Interviewer: Which surface of the target does this binder cover?

Designer: A patch of helices and neighboring loops on HPr, a phosphocarrier protein from Bacillota. Every structure and outcome here is computed, with no experimental confirmation.

Interviewer: The target sequence is: MKEVVYMIVNRLGIHARPAAEIAKIASKYDCDVNLLGNNKQANAKSLLMIMALGIKNGQEVTIAVNGPDEDKAIEALDVLISNNFYED

The starting minibinder, 94 residues long, is: SKIEEALEEAGLPIEIVGAEEIGEYDVVIFVFHEEGEITEKAEIFDEETFEFVLKLEIFPSAEEIEEKLRGVVESEEDLERILELIEEAREELQ

Folding the sequences together gives this model.
Amino acid sequence: MKEVVYMIVNRLGIHARPAAEIAKIASKYDCDVNLLGNNKQANAKSLLMIMALGIKNGQEVTIAVNGPDEDKAIEALDVLISNNFYED
Amino acid sequence: SKIEEALEEAGLPIEIVGAEEIGEYDVVIFVFHEEGEITEKAEIFDEETFEFVLKLEIFPSAEEIEEKLRGVVESEEDLERILELIEEAREELQ
């Protein structure tokens, strides 16, 4: 129901630590959470699928949320991603 | 499997400690270390569609793990196989 596009600007992109943080947050909420990038889609509750997207510094990722908790999920993910996963 | 290939192609710091196609599922058990944290989990995918099905911690009791698997896996044979794979991975990680 909601989609947000982010430019990934942390130096290492969506590597293991960001992927784990995304999966942890996405798993807390009663909704579908999907990441789209590199012409692929990942269930954001799966760390492995997120990493397989291969999103690097300078690329965009779309986060799509749909379900009862979609507002909470997107708000929590926005904090993490807008702050560059708290990485350089 | 496709997920194993994708992870290797991307050069990611994940160690796969167990992986098997069991019934309709691909089961992957993995570990990674980052910033002093260790993650040890299993993820289960539909073998045909490659869609994410379930994730599991691997160190809870076998009974707790079985309970979560029974919400998804109907075959007793497949269930026993998955539990066996997880136990093998636990032994390897100890």

Each design makes replacements in the best binder so far, the baseline. I'm tempted to drop P13Y with E43Q. Would I miss a better binder?

Designer: No, predicted binding declines. A loop proline becomes aromatic and a strand glutamate loses its charge. Neither this design nor the start docks reliably, so contacts can't explain it.

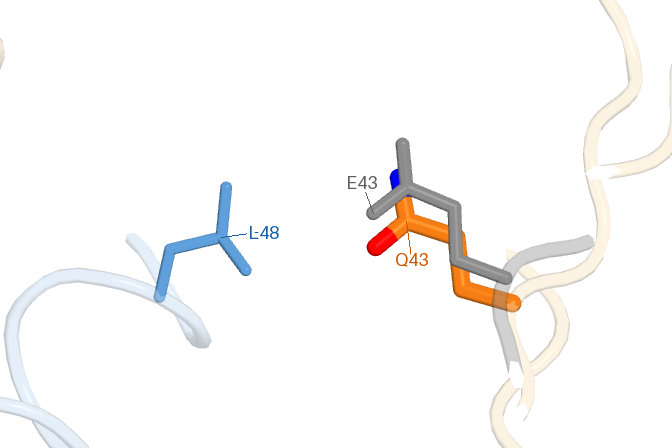
E43Q near target L48, with the old side chain overlaid in gray, the new one orange and the target's residue blue. Throughout, dashed lines are the polar contacts of just the one model drawn; the discussion ignores those that don't recur across predictions.

Interviewer: What affinity change is expected for F30G with E35H?

Designer: A decrease. Glycine strips an aromatic side chain from the binder's second strand, possibly loosening the sheet, while histidine replaces a loop acid. The placement stays uncertain.

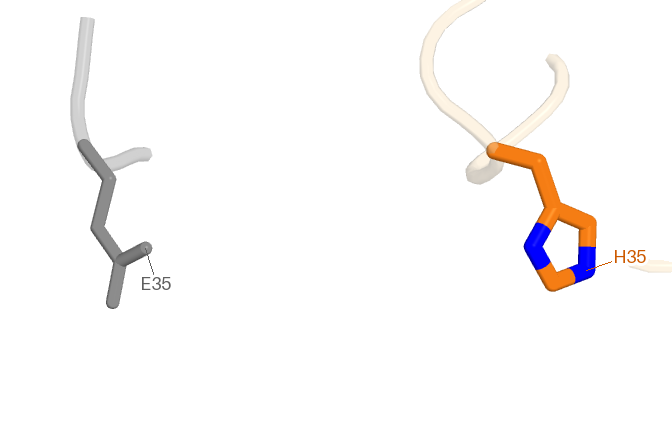
E35H, with no target residue near enough to draw.

Interviewer: Is L12F with E43D bad news for binding?

Designer: Yes, predicted binding suffers. The binder's loop leucine gets bulkier and its strand acid shorter, with no trustworthy pose to show why that hurts.

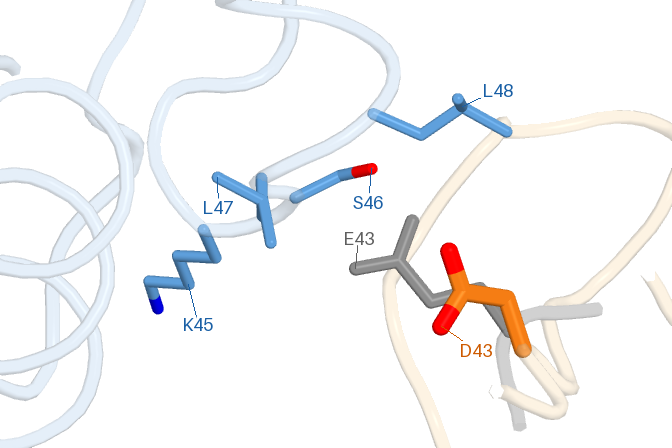
E43D beside target K45, S46, L47 and L48.

Interviewer: Is the binder worse than the baseline after I3F and F52A?

Designer: Yes, it's predicted to bind worse. The first helix gains an aromatic ring and a loop loses one, but the docking remains too uncertain to interpret.

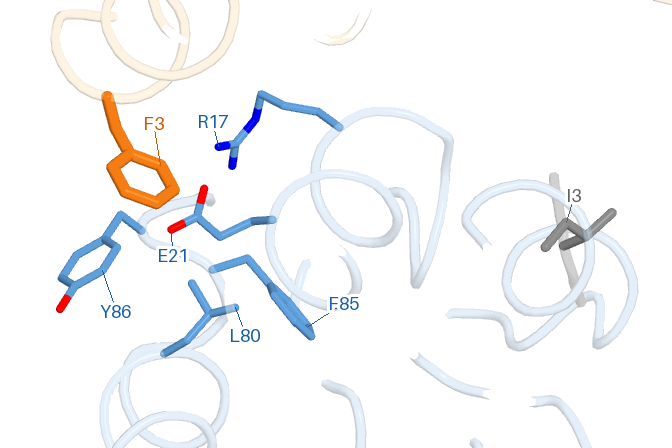
I3F with target R17, E21, L80, F85 and Y86.

Interviewer: Would dropping E4L with E43A mean missing a better binder?

Designer: No, modelled binding declines. Acids in the first helix and third strand become nonpolar, and no dependable interface emerges.

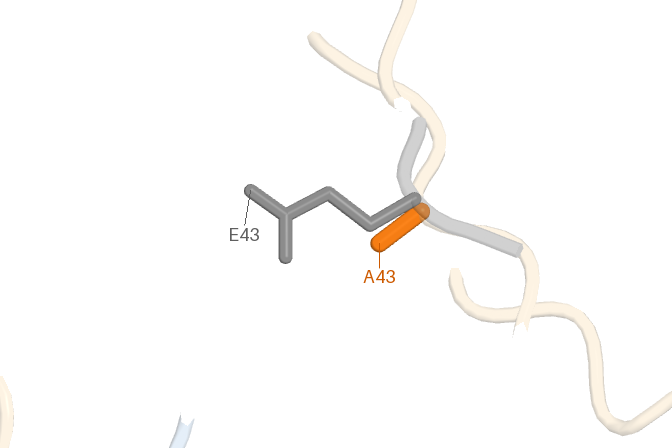
E43A, with no target residue close enough to show.

Interviewer: What's the expected affinity change for I14D with F52L?

Designer: A decrease. One binder loop trades a hydrophobic residue for an acid, and another trades phenylalanine for leucine. There are no reliable contacts to explain it, and the start remains the baseline.

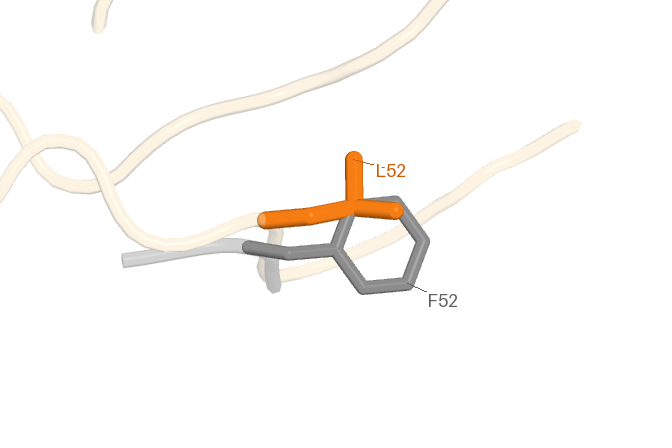
F52L, with no target residue within drawing range.

Interviewer: Real talk, is P13E with F52L bad news?

Designer: No, good news: predicted binding rises, and this becomes the baseline. The binder now has a credible pose. Its E13 rests against target H15 and M51 and hydrogen-bonds to the backbone of target A16, while its L52 meets target K45 and S46.

Glutamate can accept a hydrogen bond that proline's side chain cannot, which may help. F52L also appears in the weaker design with I14D, so its companion matters, but neither replacement is tested alone.

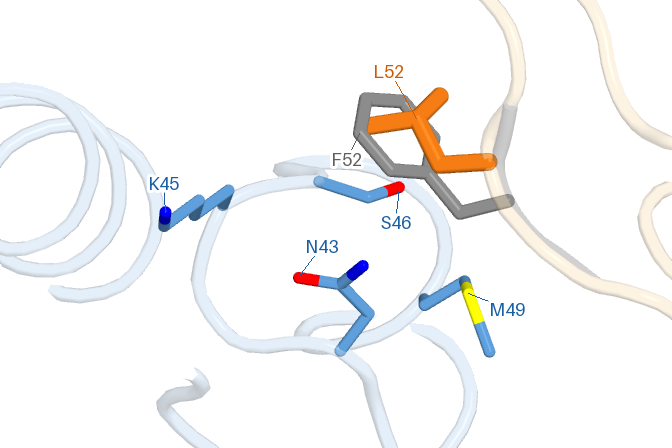
F52L near target N43, K45, S46 and M49.

Interviewer: Is the binder worse than that baseline after L12Y and I14P?

Designer: No, it's predicted to bind better, and both carry forward. Binder L12 has no consistent contact, whereas Y12 hydrogen-bonds to the backbone of target L12 and I55 and lies against target I14, H15, M51, G54 and K56. In the same binder loop, P14 keeps isoleucine's contact with target M51 but gives up target L48.

Tyrosine's ring and hydroxyl plausibly suit this mix of nonpolar surface and exposed backbone, and proline may stiffen the loop. Their contributions can't be separated.

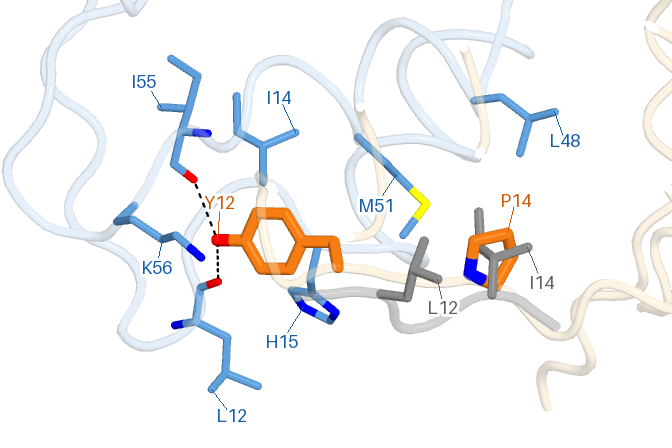
L12Y and I14P among target L12, I14, H15, L48, M51, I55 and K56.

Interviewer: I'm tempted to drop I3H with A10V. Would I miss anything?

Designer: No, predicted binding falls sharply. In the baseline's first helix, I3 touches target L48 and M49, while A10 sits against target A52 and hydrogen-bonds through its backbone to target K56. The new design has no reliable pose. Histidine may be too polar for that greasy patch, or branched valine too bulky beside target A52.

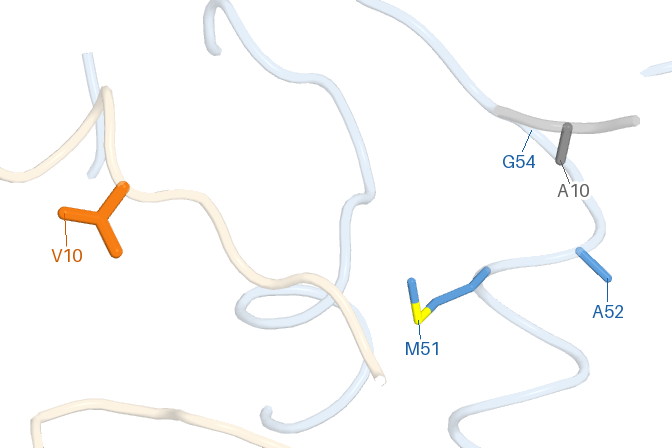
A10V overlaid near target M51, A52 and G54.

Interviewer: What affinity change is expected from I3L with L56M?

Designer: A decrease. Binder L3 still reaches target L48 but loses M49, while strand position 56 makes no lasting contact as either residue. Isoleucine's shape may fit better, though an indirect effect of L56M is possible.

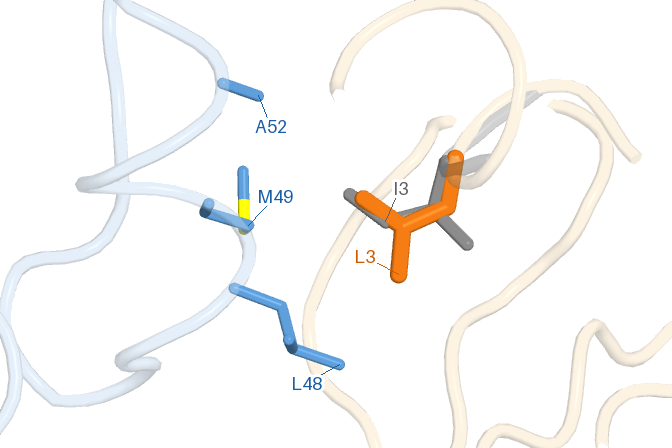
I3L beside target L48, M49 and A52.

Interviewer: Is F32W with E37Q bad news for binding?

Designer: Yes, predicted binding suffers badly. F32, on the binder's second strand, lies against target A16 and A20, while binder E37 has no regular partner. With the replacements, the docking becomes uncertain. I suspect tryptophan is too large against that helix, though it isn't tested alone.

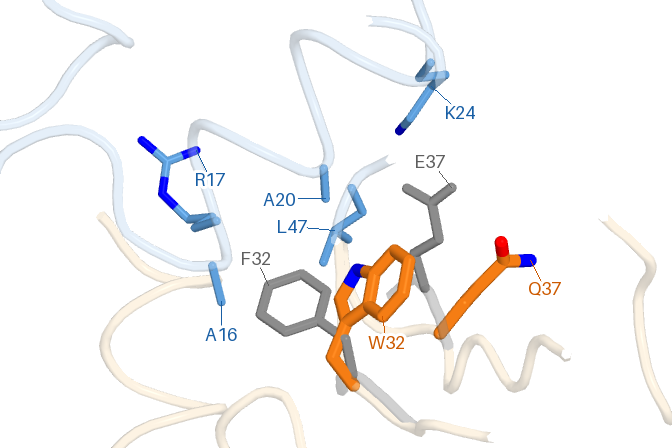
F32W and E37Q overlaid with target A16, R17, A20, K24 and L47.

Interviewer: Is the binder worse than the baseline after E43Y and K55N?

Designer: Yes, far worse in the prediction. Binder E43 hydrogen-bonds to target S46 and the L47 backbone, and touches L48. On the next strand, binder K55 hydrogen-bonds to target S27 and the K45 backbone. No convincing pose survives the pair. A carboxylate suits the hydroxyl and backbone amides at the start of a helix, and tyrosine probably can't stand in, though K55N may contribute.

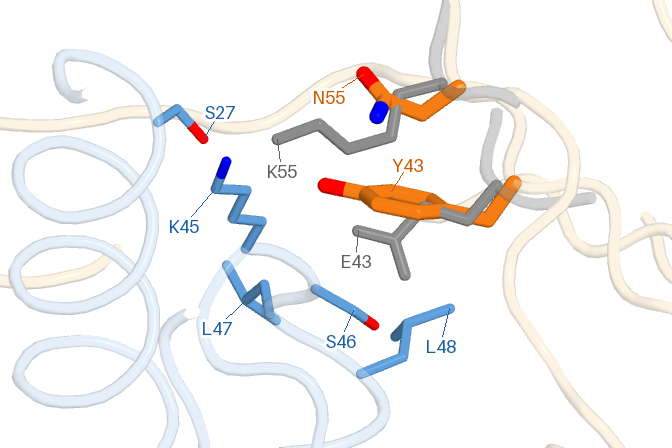
E43Y and K55N overlaid near target S27, K45, S46, L47 and L48.

Interviewer: Would dropping A6I with E37K cost me a better binder?

Designer: No, computed binding declines. In the binder's first helix, A6 only grazes target A52, and I6 makes fuller contact. Position 37 still has no stable partner. However, binder A10 loses its backbone hydrogen bond to target K56, and Y12 loses its hold on target L12 and I14. The added bulk may nudge those neighbors away.

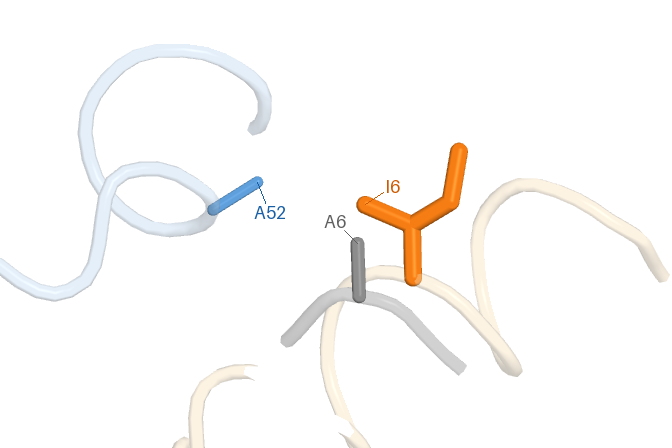
A6I beside target A52.

Interviewer: What's the expected affinity change for F32W with E43Y?

Designer: A large decrease. The binder can't be placed reliably, leaving no evidence that the larger rings replace F32's packing against target A16 and A20 or E43's hydrogen bonds around target S46. Each replacement also fares badly with another companion, which casts suspicion on both.

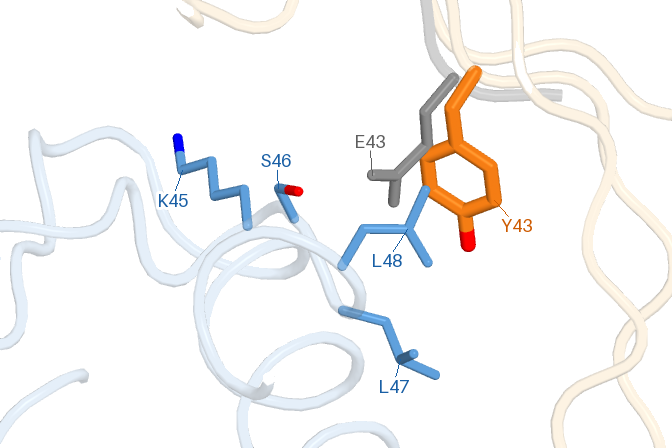
E43Y overlaid near target K45, S46, L47 and L48.

Interviewer: Frankly, is I3M with A10Q bad news?

Designer: Yes, modelled binding drops steeply, and the pose becomes doubtful. Flexible methionine replaces the isoleucine against target L48 and M49, and glutamine replaces the alanine against target A52. Together with the A10V design, this suggests position 10 has little room, but both designs also alter position 3.

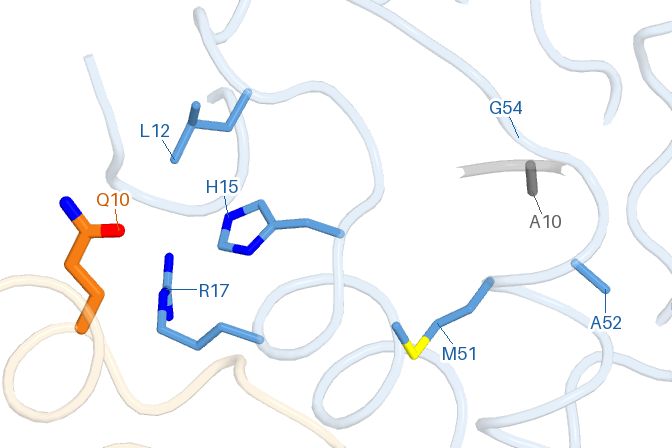
A10Q overlaid among target L12, H15, R17, M51, A52 and G54.

Interviewer: Is the binder worse than the baseline with Y12S and E40Y?

Designer: Yes, it's predicted to bind much worse, with no dependable docking. Serine keeps a hydroxyl but lacks the reach and ring that Y12 brings to target H15, M51 and K56. Binder E40, on the third strand, has no persistent contact, so losing Y12 is the likelier cause.

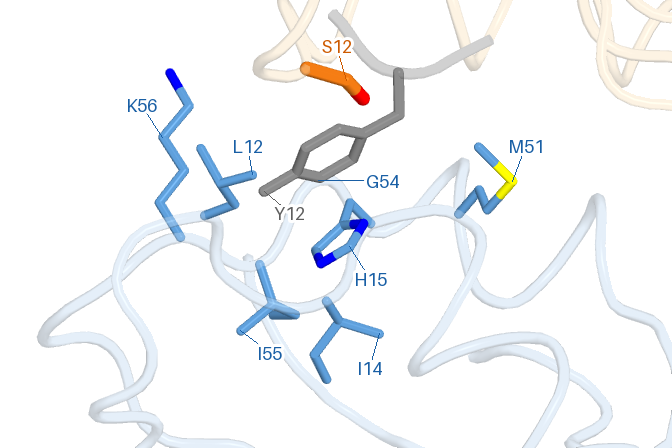
Y12S with target L12, I14, H15, M51, G54, I55 and K56.

Interviewer: I'm tempted to drop K41Y with K55F. Would I miss a better binder?

Designer: Yes, keep it: predicted binding improves greatly, making this the baseline. Binder K41 has no consistent contact, but Y41 lies against target A20 and L47. F55 gives up lysine's hydrogen bonds to target S27 and K45 and settles against target A23, K24 and L47.

Elsewhere, binder F32 gains target L48 and M51, and binder L7 loses L48. Y12 gains a hydrogen bond to target K56 while releasing target L12 and I14. The new rings probably help by covering the nonpolar surface around target L47, though neither can take sole credit.

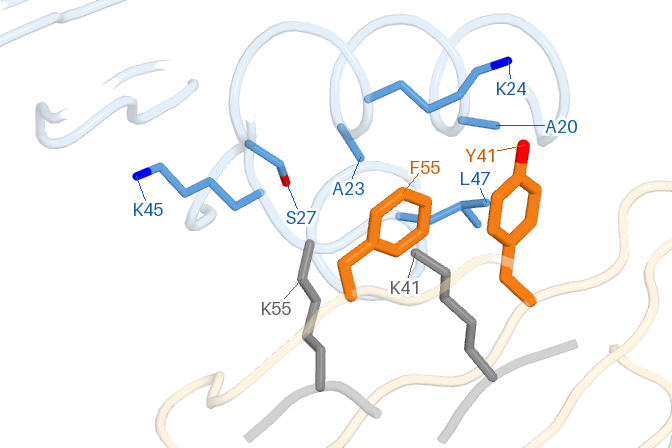
K41Y and K55F near target A20, A23, K24, S27, K45 and L47.

Interviewer: What affinity change is expected for E43L with F55K?

Designer: A large decrease, with no reliable pose. Leucine can't reproduce E43's hydrogen bonds to target S46 and the backbone of L47 and L48, and lysine removes the ring against target A23, K24 and L47. Earlier baselines dock convincingly with K55, so I suspect E43L contributes.

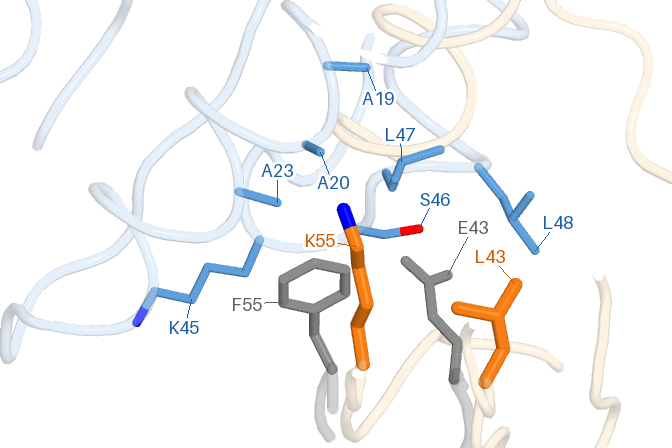
E43L and F55K overlaid near target A19, A20, A23, K45, S46, L47 and L48.

Interviewer: Which design is best overall?

Designer: The one carrying L12Y, P13E, I14P, K41Y, F52L and K55F. It's predicted to bind far better than the start, with a well-defined interface.

Its sequence is: SKIEEALEEAGYEPEIVGAEEIGEYDVVIFVFHEEGEITEYAEIFDEETFELVLFLEIFPSAEEIEEKLRGVVESEEDLERILELIEEAREELQ

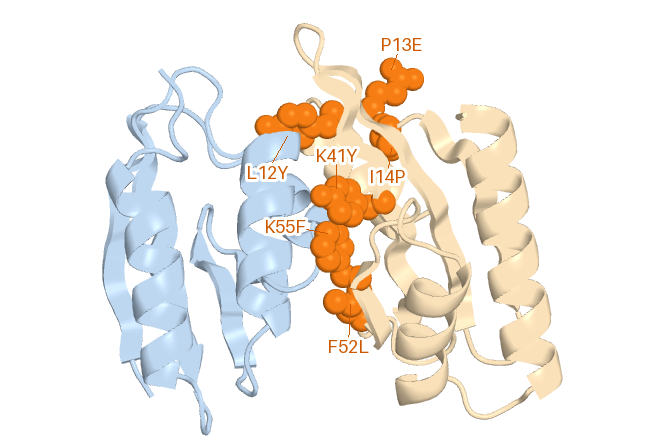
The final complex, with the target pale blue, the binder pale orange and side chains that differ from the start as orange spheres.

Interviewer: So what does this target want from a binder?

Designer: The predictions favor hydrophobic cover over target L47, L48, M49, M51 and A52, supplied by binder I3, L7, A10, F30, F32, F45 and F50. Aromatic Y41 and F55 extend that cover toward target A20, A23 and K24, with binder L52 alongside target K45 and S46.

They also favor specific polar partners: binder E43 for target S46 and the adjoining backbone, Y12 for target K56, E34 for target H15 and A16, and E35 in a salt bridge with target R11.

They disfavor replacing binder E43 or I3, shrinking Y12, and enlarging A6, A10 or F32. Those cautions are inferences from paired replacements, but they point toward small residues opposite target A52, rings around target L47 and a glutamate beside target S46.